Scientist: The target is PTS lactose/cellobiose transporter subunit IIA from Coriobacteriales: MTQNEAQAISLEIIANAGDAFSNFYQAIHSAREGNFNEADRLVEEGKKALNEAHNAQTRMLTEEAQGKDVPVGIIVAHSQDHLMSAILFECVAKEFILLYREKFQTAENQVVSKEVTS

The starting minibinder is: SKEEEKEIIRAIIETAEEEIEILKDLIEILKEDFSDEGDKPLLEKVKRIYKVLEPNKEALEEALKSV

Colleague: Every complex here is modeled, and every outcome is a prediction rather than a measurement.

Scientist: What happens with leucine in place of the binder's Glu19, asparagine in place of Ile29, phenylalanine in place of Leu42 and lysine in place of Ile49?

Colleague: That mutant ranks far lower than the start, which remains the current lead. The pose shifts, position 19 loses its hydrogen bond to target His82, and the other three give up hydrophobic contacts with target Leu88, Phe89, Val92 and Phe96.

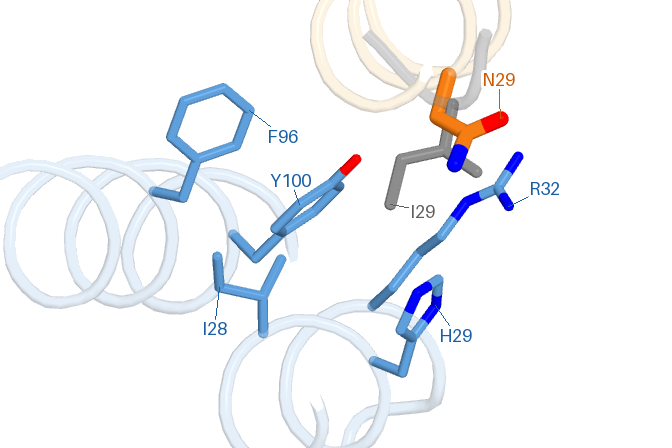
Asparagine (new, orange) in place of Ile29 (old, gray), near target His29, Arg32 and Phe96 (blue). Dashes in these pictures mark polar contacts in a single prediction; only those that persist from model to model count as bonds in the text.

Scientist: And leucine in place of Ser1, threonine in place of Glu19 and tyrosine in place of Asp39?

Colleague: It is predicted to bind far worse. Positions 1 and 39 hardly engage the target, so suspicion falls on threonine, which still meets target Phe21 but seems too short to hydrogen-bond with His82.

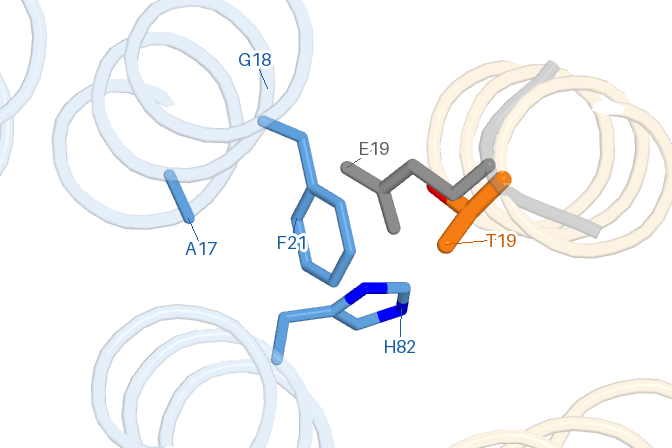
Threonine in place of Glu19, near target Phe21 and His82.

Scientist: What about alanine in place of Ile9, valine in place of Ile12, asparagine in place of Asp25 and phenylalanine in place of Leu42?

Colleague: That is inferior by the score. The smaller residues at 9 and 12 withdraw from target Ile75. In a shifted pose, Phe42 lies against target Leu99, Glu102 and Lys103, perhaps too bulky for leucine's spot.

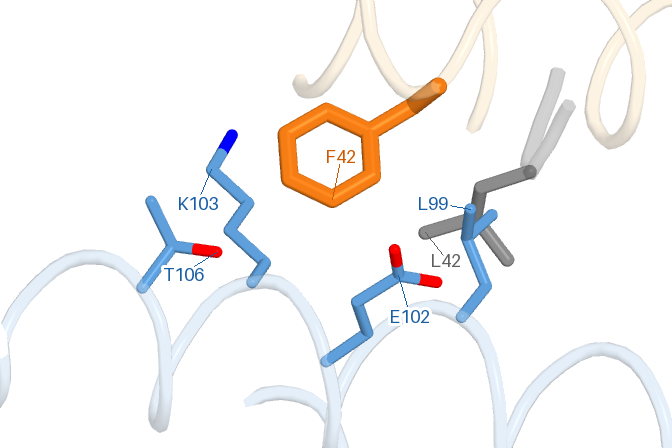
Phenylalanine in place of Leu42, old binder overlaid on the new pose, near target Leu99, Glu102 and Lys103.

Scientist: Phenylalanine in place of Glu5, methionine in place of Ile9, and asparagine in place of both Asp25 and Ile49?

Colleague: This mutant ranks lower. Asp25's hydrogen bonds to target Tyr25 and His29 disappear. Asn49 bonds to target Ser85 but leaves Leu88 and Phe89, probably a poor exchange on a nonpolar surface.

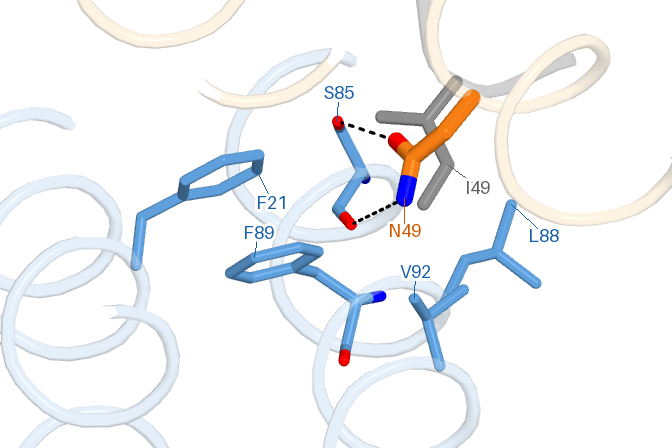
Asparagine in place of Ile49, near target Ser85, Leu88 and Phe89.

Scientist: How about asparagine in place of Ser1, isoleucine in place of Leu23 and serine in place of Asp39?

Colleague: It ranks about level, so the current lead stays. Isoleucine covers target Phe21 and Phe89 as leucine does, and the other two positions are peripheral.

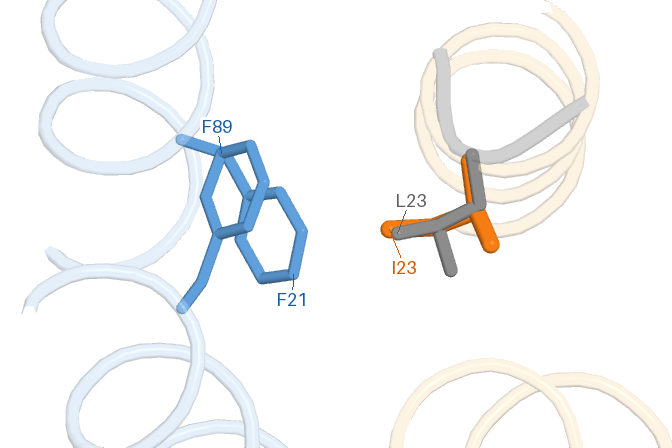
Isoleucine in place of Leu23, near target Phe21 and Phe89.

Scientist: Take methionine in place of Glu5, glutamate in place of Lys45, and glutamine in place of both Thr15 and Asn56.

Colleague: That is essentially tied by the score and is not kept. Gln15 gains hydrogen bonds to target His82 and the Ile14 backbone. Possibly offsetting this, the other mutations remove hydrogen bonds to target Gln3, Gln7 and Asp81, and the salt bridge to Glu95.

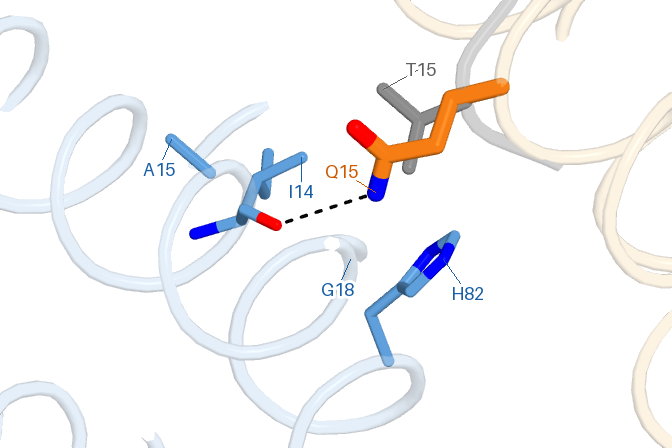
Glutamine in place of Thr15, near target Ile14, Gly18 and His82.

Scientist: And proline in place of Ala16, valine in place of Ile29 and phenylalanine in place of Leu60?

Colleague: The combination is computed to be unfavorable. Phe60 adds contact with target Ile74 and Ile75, but Val29 no longer reaches target His29 or Phe96. Proline, lacking a backbone amide hydrogen, may also strain the binder's first helix.

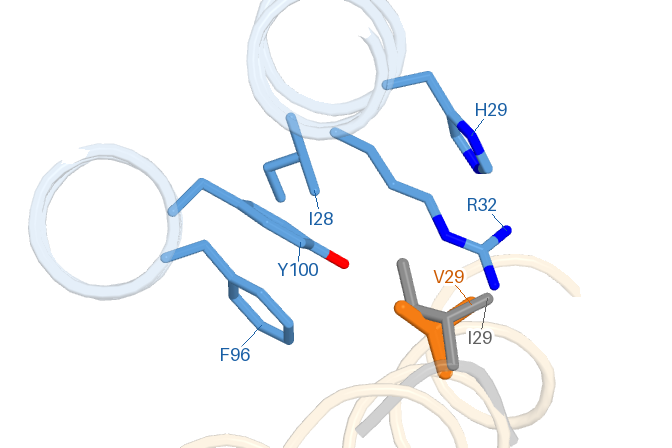
Valine in place of Ile29, near target His29, Arg32 and Phe96.

Scientist: What of glutamine in place of Ala16, phenylalanine in place of Leu30, methionine in place of Phe34 and asparagine in place of Leu42?

Colleague: It ranks far lower. The binder cannot be placed reliably, so its new contacts are unknown. Leu30, Phe34 and Leu42 normally cover target Val92, Phe96, Leu99 and Tyr100, and disturbing all three plausibly undermines that patch.

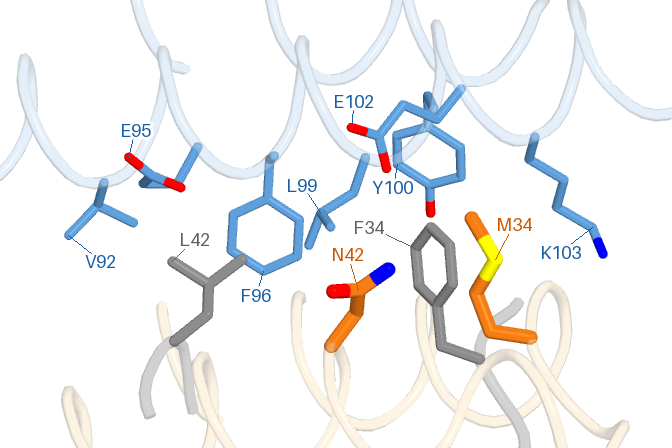
Methionine in place of Phe34 and asparagine in place of Leu42, with target Val92, Phe96, Leu99 and Tyr100.

Scientist: Methionine in place of Ile8, leucine in place of Glu32, and tyrosine in place of both Leu53 and Asn56?

Colleague: Predicted binding is worse. Both tyrosines find contacts, but the salt bridge to target Arg32 and the hydrogen bond to Asp81 go, and position 8 leaves target Ile75. Added bulk apparently does not compensate.

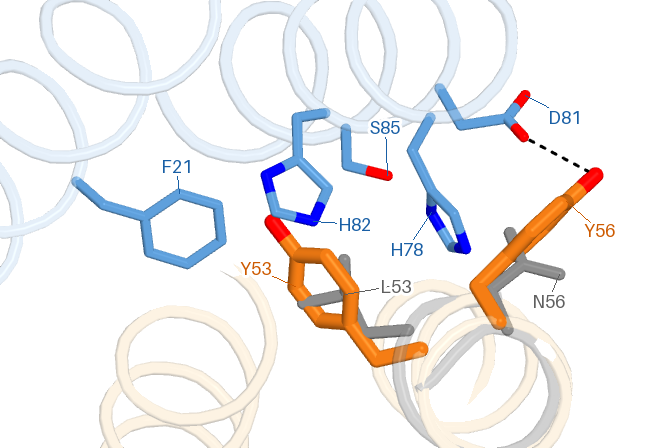
Tyrosine in place of Leu53 and Asn56, near target Phe21, His78, Asp81 and His82.

Scientist: Suppose there is lysine in place of both Glu5 and Leu60, valine in place of Ile29 and leucine in place of Lys45.

Colleague: That is far inferior by the score. The binder shifts, position 60 abandons target His78, and Val29 again retains only target Arg32. Leu45 lies against target Glu95, Phe96 and Leu99 but cannot form a salt bridge.

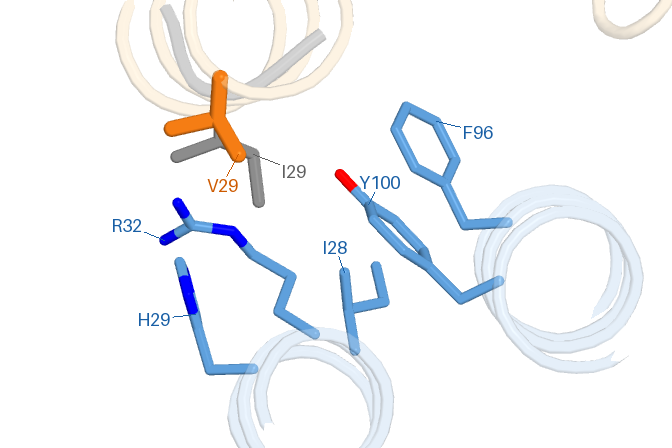
Valine in place of Ile29, with target His29, Arg32 and Phe96.

Scientist: And proline in place of Ile8, tyrosine in place of Leu42 and valine in place of Ile49?

Colleague: This is computed to be strongly unfavorable. Like phenylalanine, Tyr42 moves away from target Val92 and Phe96, here hydrogen-bonding to Thr106. Val49 trades target Leu88 and Phe89 for Phe96, and proline may weaken the binder's helix.

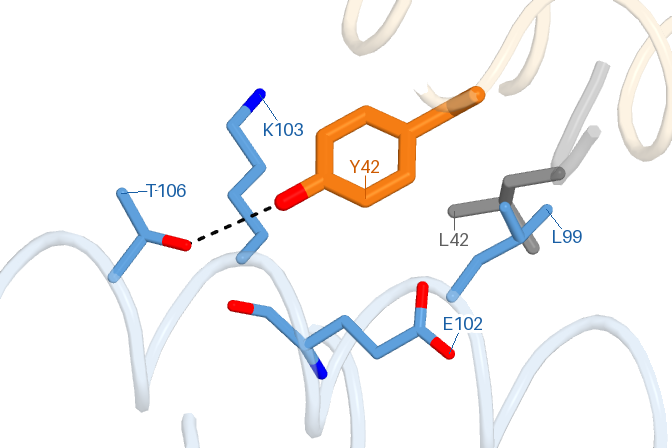
Tyrosine in place of Leu42, old binder overlaid on the new pose, near target Leu99, Glu102 and Thr106.

Scientist: What about glutamine in place of both Thr15 and Asn56, with lysine in place of Ala59?

Colleague: It is predicted to bind better and becomes the current lead. Gln15 hydrogen-bonds to the backbone of target Ile14, a residue threonine only rests against. Position 56 moves its hydrogen bond from target Asp81 to His78 while touching both, and Lys59 just grazes target Ile74. Glutamine's reach may help, though the same pair gives only a tie alongside other mutations, so the credit is uncertain.

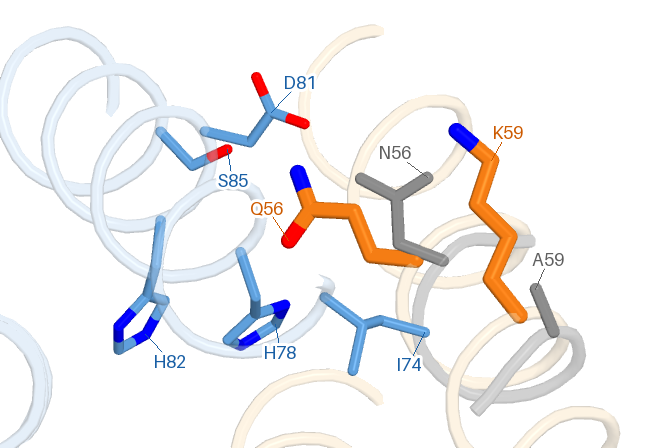
Glutamine in place of Asn56 and lysine in place of Ala59, near target Ile74, His78 and Asp81.

Scientist: From that design, what about valine in place of Ile12, isoleucine in place of both Leu26 and Arg48, and tyrosine in place of Leu60?

Colleague: The mutant ranks lower. Val12 loses target Ile14 and Ile75, and position 48 loosens from target Leu88, which may outweigh Tyr60's new hydrogen bond to the backbone of target Ile74. Position 26 keeps its partners.

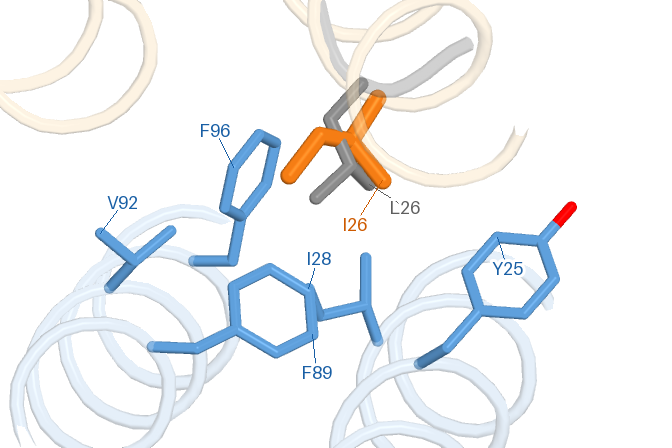
Isoleucine in place of Leu26, near target Tyr25, Ile28, Phe89 and Phe96.

Scientist: And methionine in place of Ile22, Leu23 and Ile29, with glutamine in place of Lys45?

Colleague: That is superior by the score, and all four mutations join the current lead. Met22 and Met23 each add contact with target Phe21, while Met29 keeps target Arg32 and exchanges Phe96 for His29 and Tyr100. Flexible methionines may fit these rings well, although none is tested alone. The gain comes despite losing Lys45's salt bridge to target Glu95.

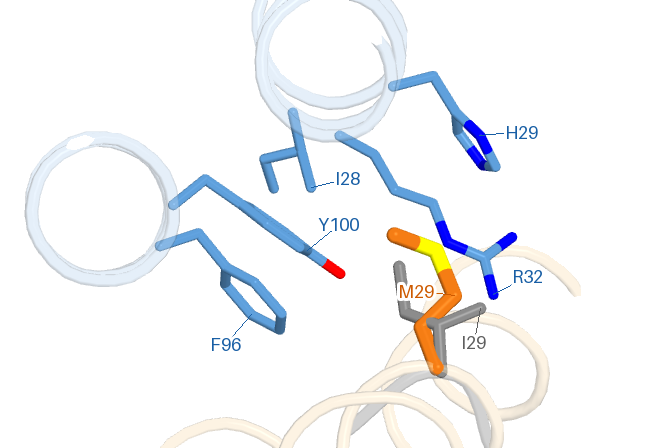
Methionine in place of Ile29, near target His29, Arg32 and Tyr100.

Scientist: Leucine in place of Ile8, tyrosine in place of Leu26 and methionine in place of Leu53?

Colleague: It is predicted to bind worse. All three keep their partners, so their own contacts do not explain it. Binder Val46 loses target Phe96 and binder Ile49 loses target Phe21, possibly through crowding.

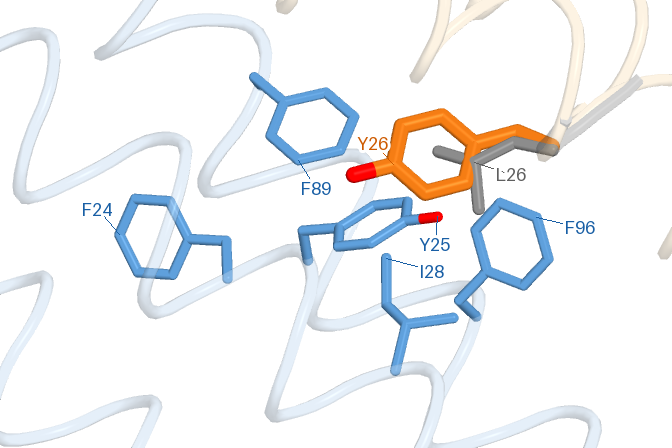
Tyrosine in place of Leu26, near target Tyr25, Ile28, Phe89 and Phe96.

Scientist: How about alanine in place of Lys40, asparagine in place of Lys51 and lysine in place of Glu58?

Colleague: The ranking is about unchanged, and the current lead stands. None of these second-helix positions has lasting contact with the target, before or after.

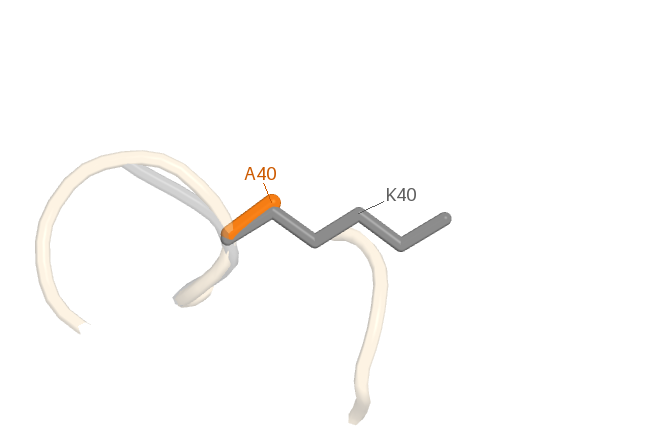
Alanine in place of Lys40, with no target residue close enough to draw.

Scientist: And alanine in place of Met29, glutamate in place of Leu30, tyrosine in place of Phe34 and aspartate in place of Val52?

Colleague: Together they are computed to be unfavorable. Ala29 surrenders nearly all of methionine's contacts, and Tyr34, in the loop, leaves target Leu99, Tyr100 and Lys103. Glu30 gains a hydrogen bond to target Tyr100, but binder Asp33 loses its own, and binder Glu32 loses its salt bridge. Position 52 still only brushes target Ser85.

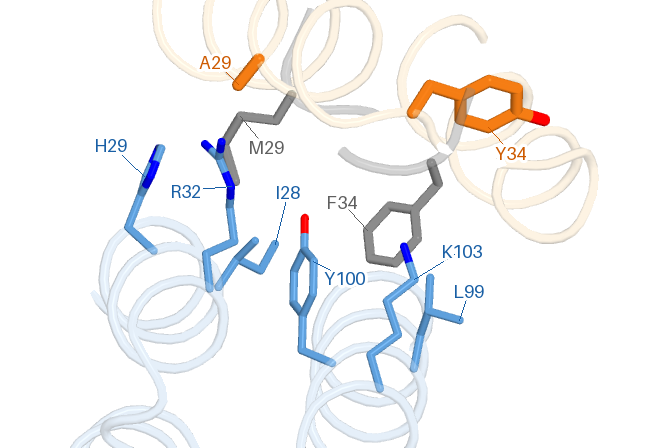
Tyrosine in place of Phe34 and alanine in place of Met29, near target Arg32, Leu99, Tyr100 and Lys103.

Scientist: Which design ranks highest overall?

Colleague: The one carrying Gln15, Met22, Met23, Met29, Gln45, Gln56 and Lys59. It is predicted to bind better than the start, with a confidently modeled interface: SKEEEKEIIRAIIEQAEEEIEMMKDLIEMLKEDFSDEGDKPLLEQVKRIYKVLEPQKEKLEEALKSV

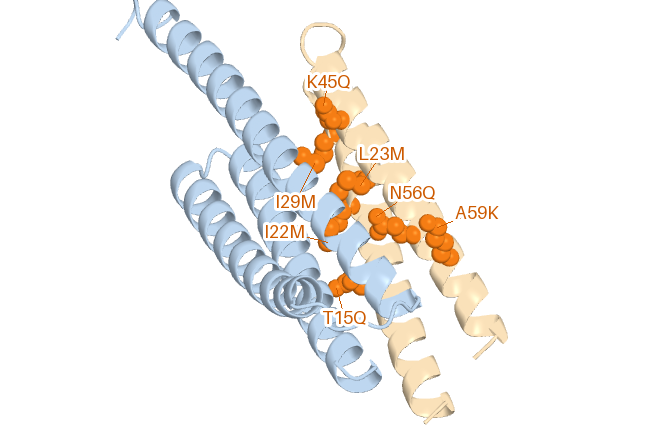
The final complex, with the target pale blue, the binder pale orange and side chains that differ from the start as orange spheres.

Scientist: So what does this target want from a binder?

Colleague: The predictions favor a long nonpolar face across two helices. That means binder Ile12 against target Ile14 and Ile75, methionines at 22, 23 and 29 against the target's rings, and aliphatic residues at 26, 42 and 49 over target Phe89, Val92 and Phe96. In the binder's loop, Phe34 covers target Leu99 and Tyr100.

They also favor polar side chains that reach their partners: binder Glu19 to target His82, Asp25 to target Tyr25 and His29, acids at 32 and 33 to target Arg32, and glutamines at 15 and 56. In the final model, Gln56 hydrogen-bonds to target Ser85 and the Asp81 backbone.

Since mutations come in groups, what to avoid is an inference. The predictions disfavor mutants with smaller residues at 12 or 29, a replacement for Glu19, aromatics at 42, polar residues at 42 or 49, or proline in the first helix.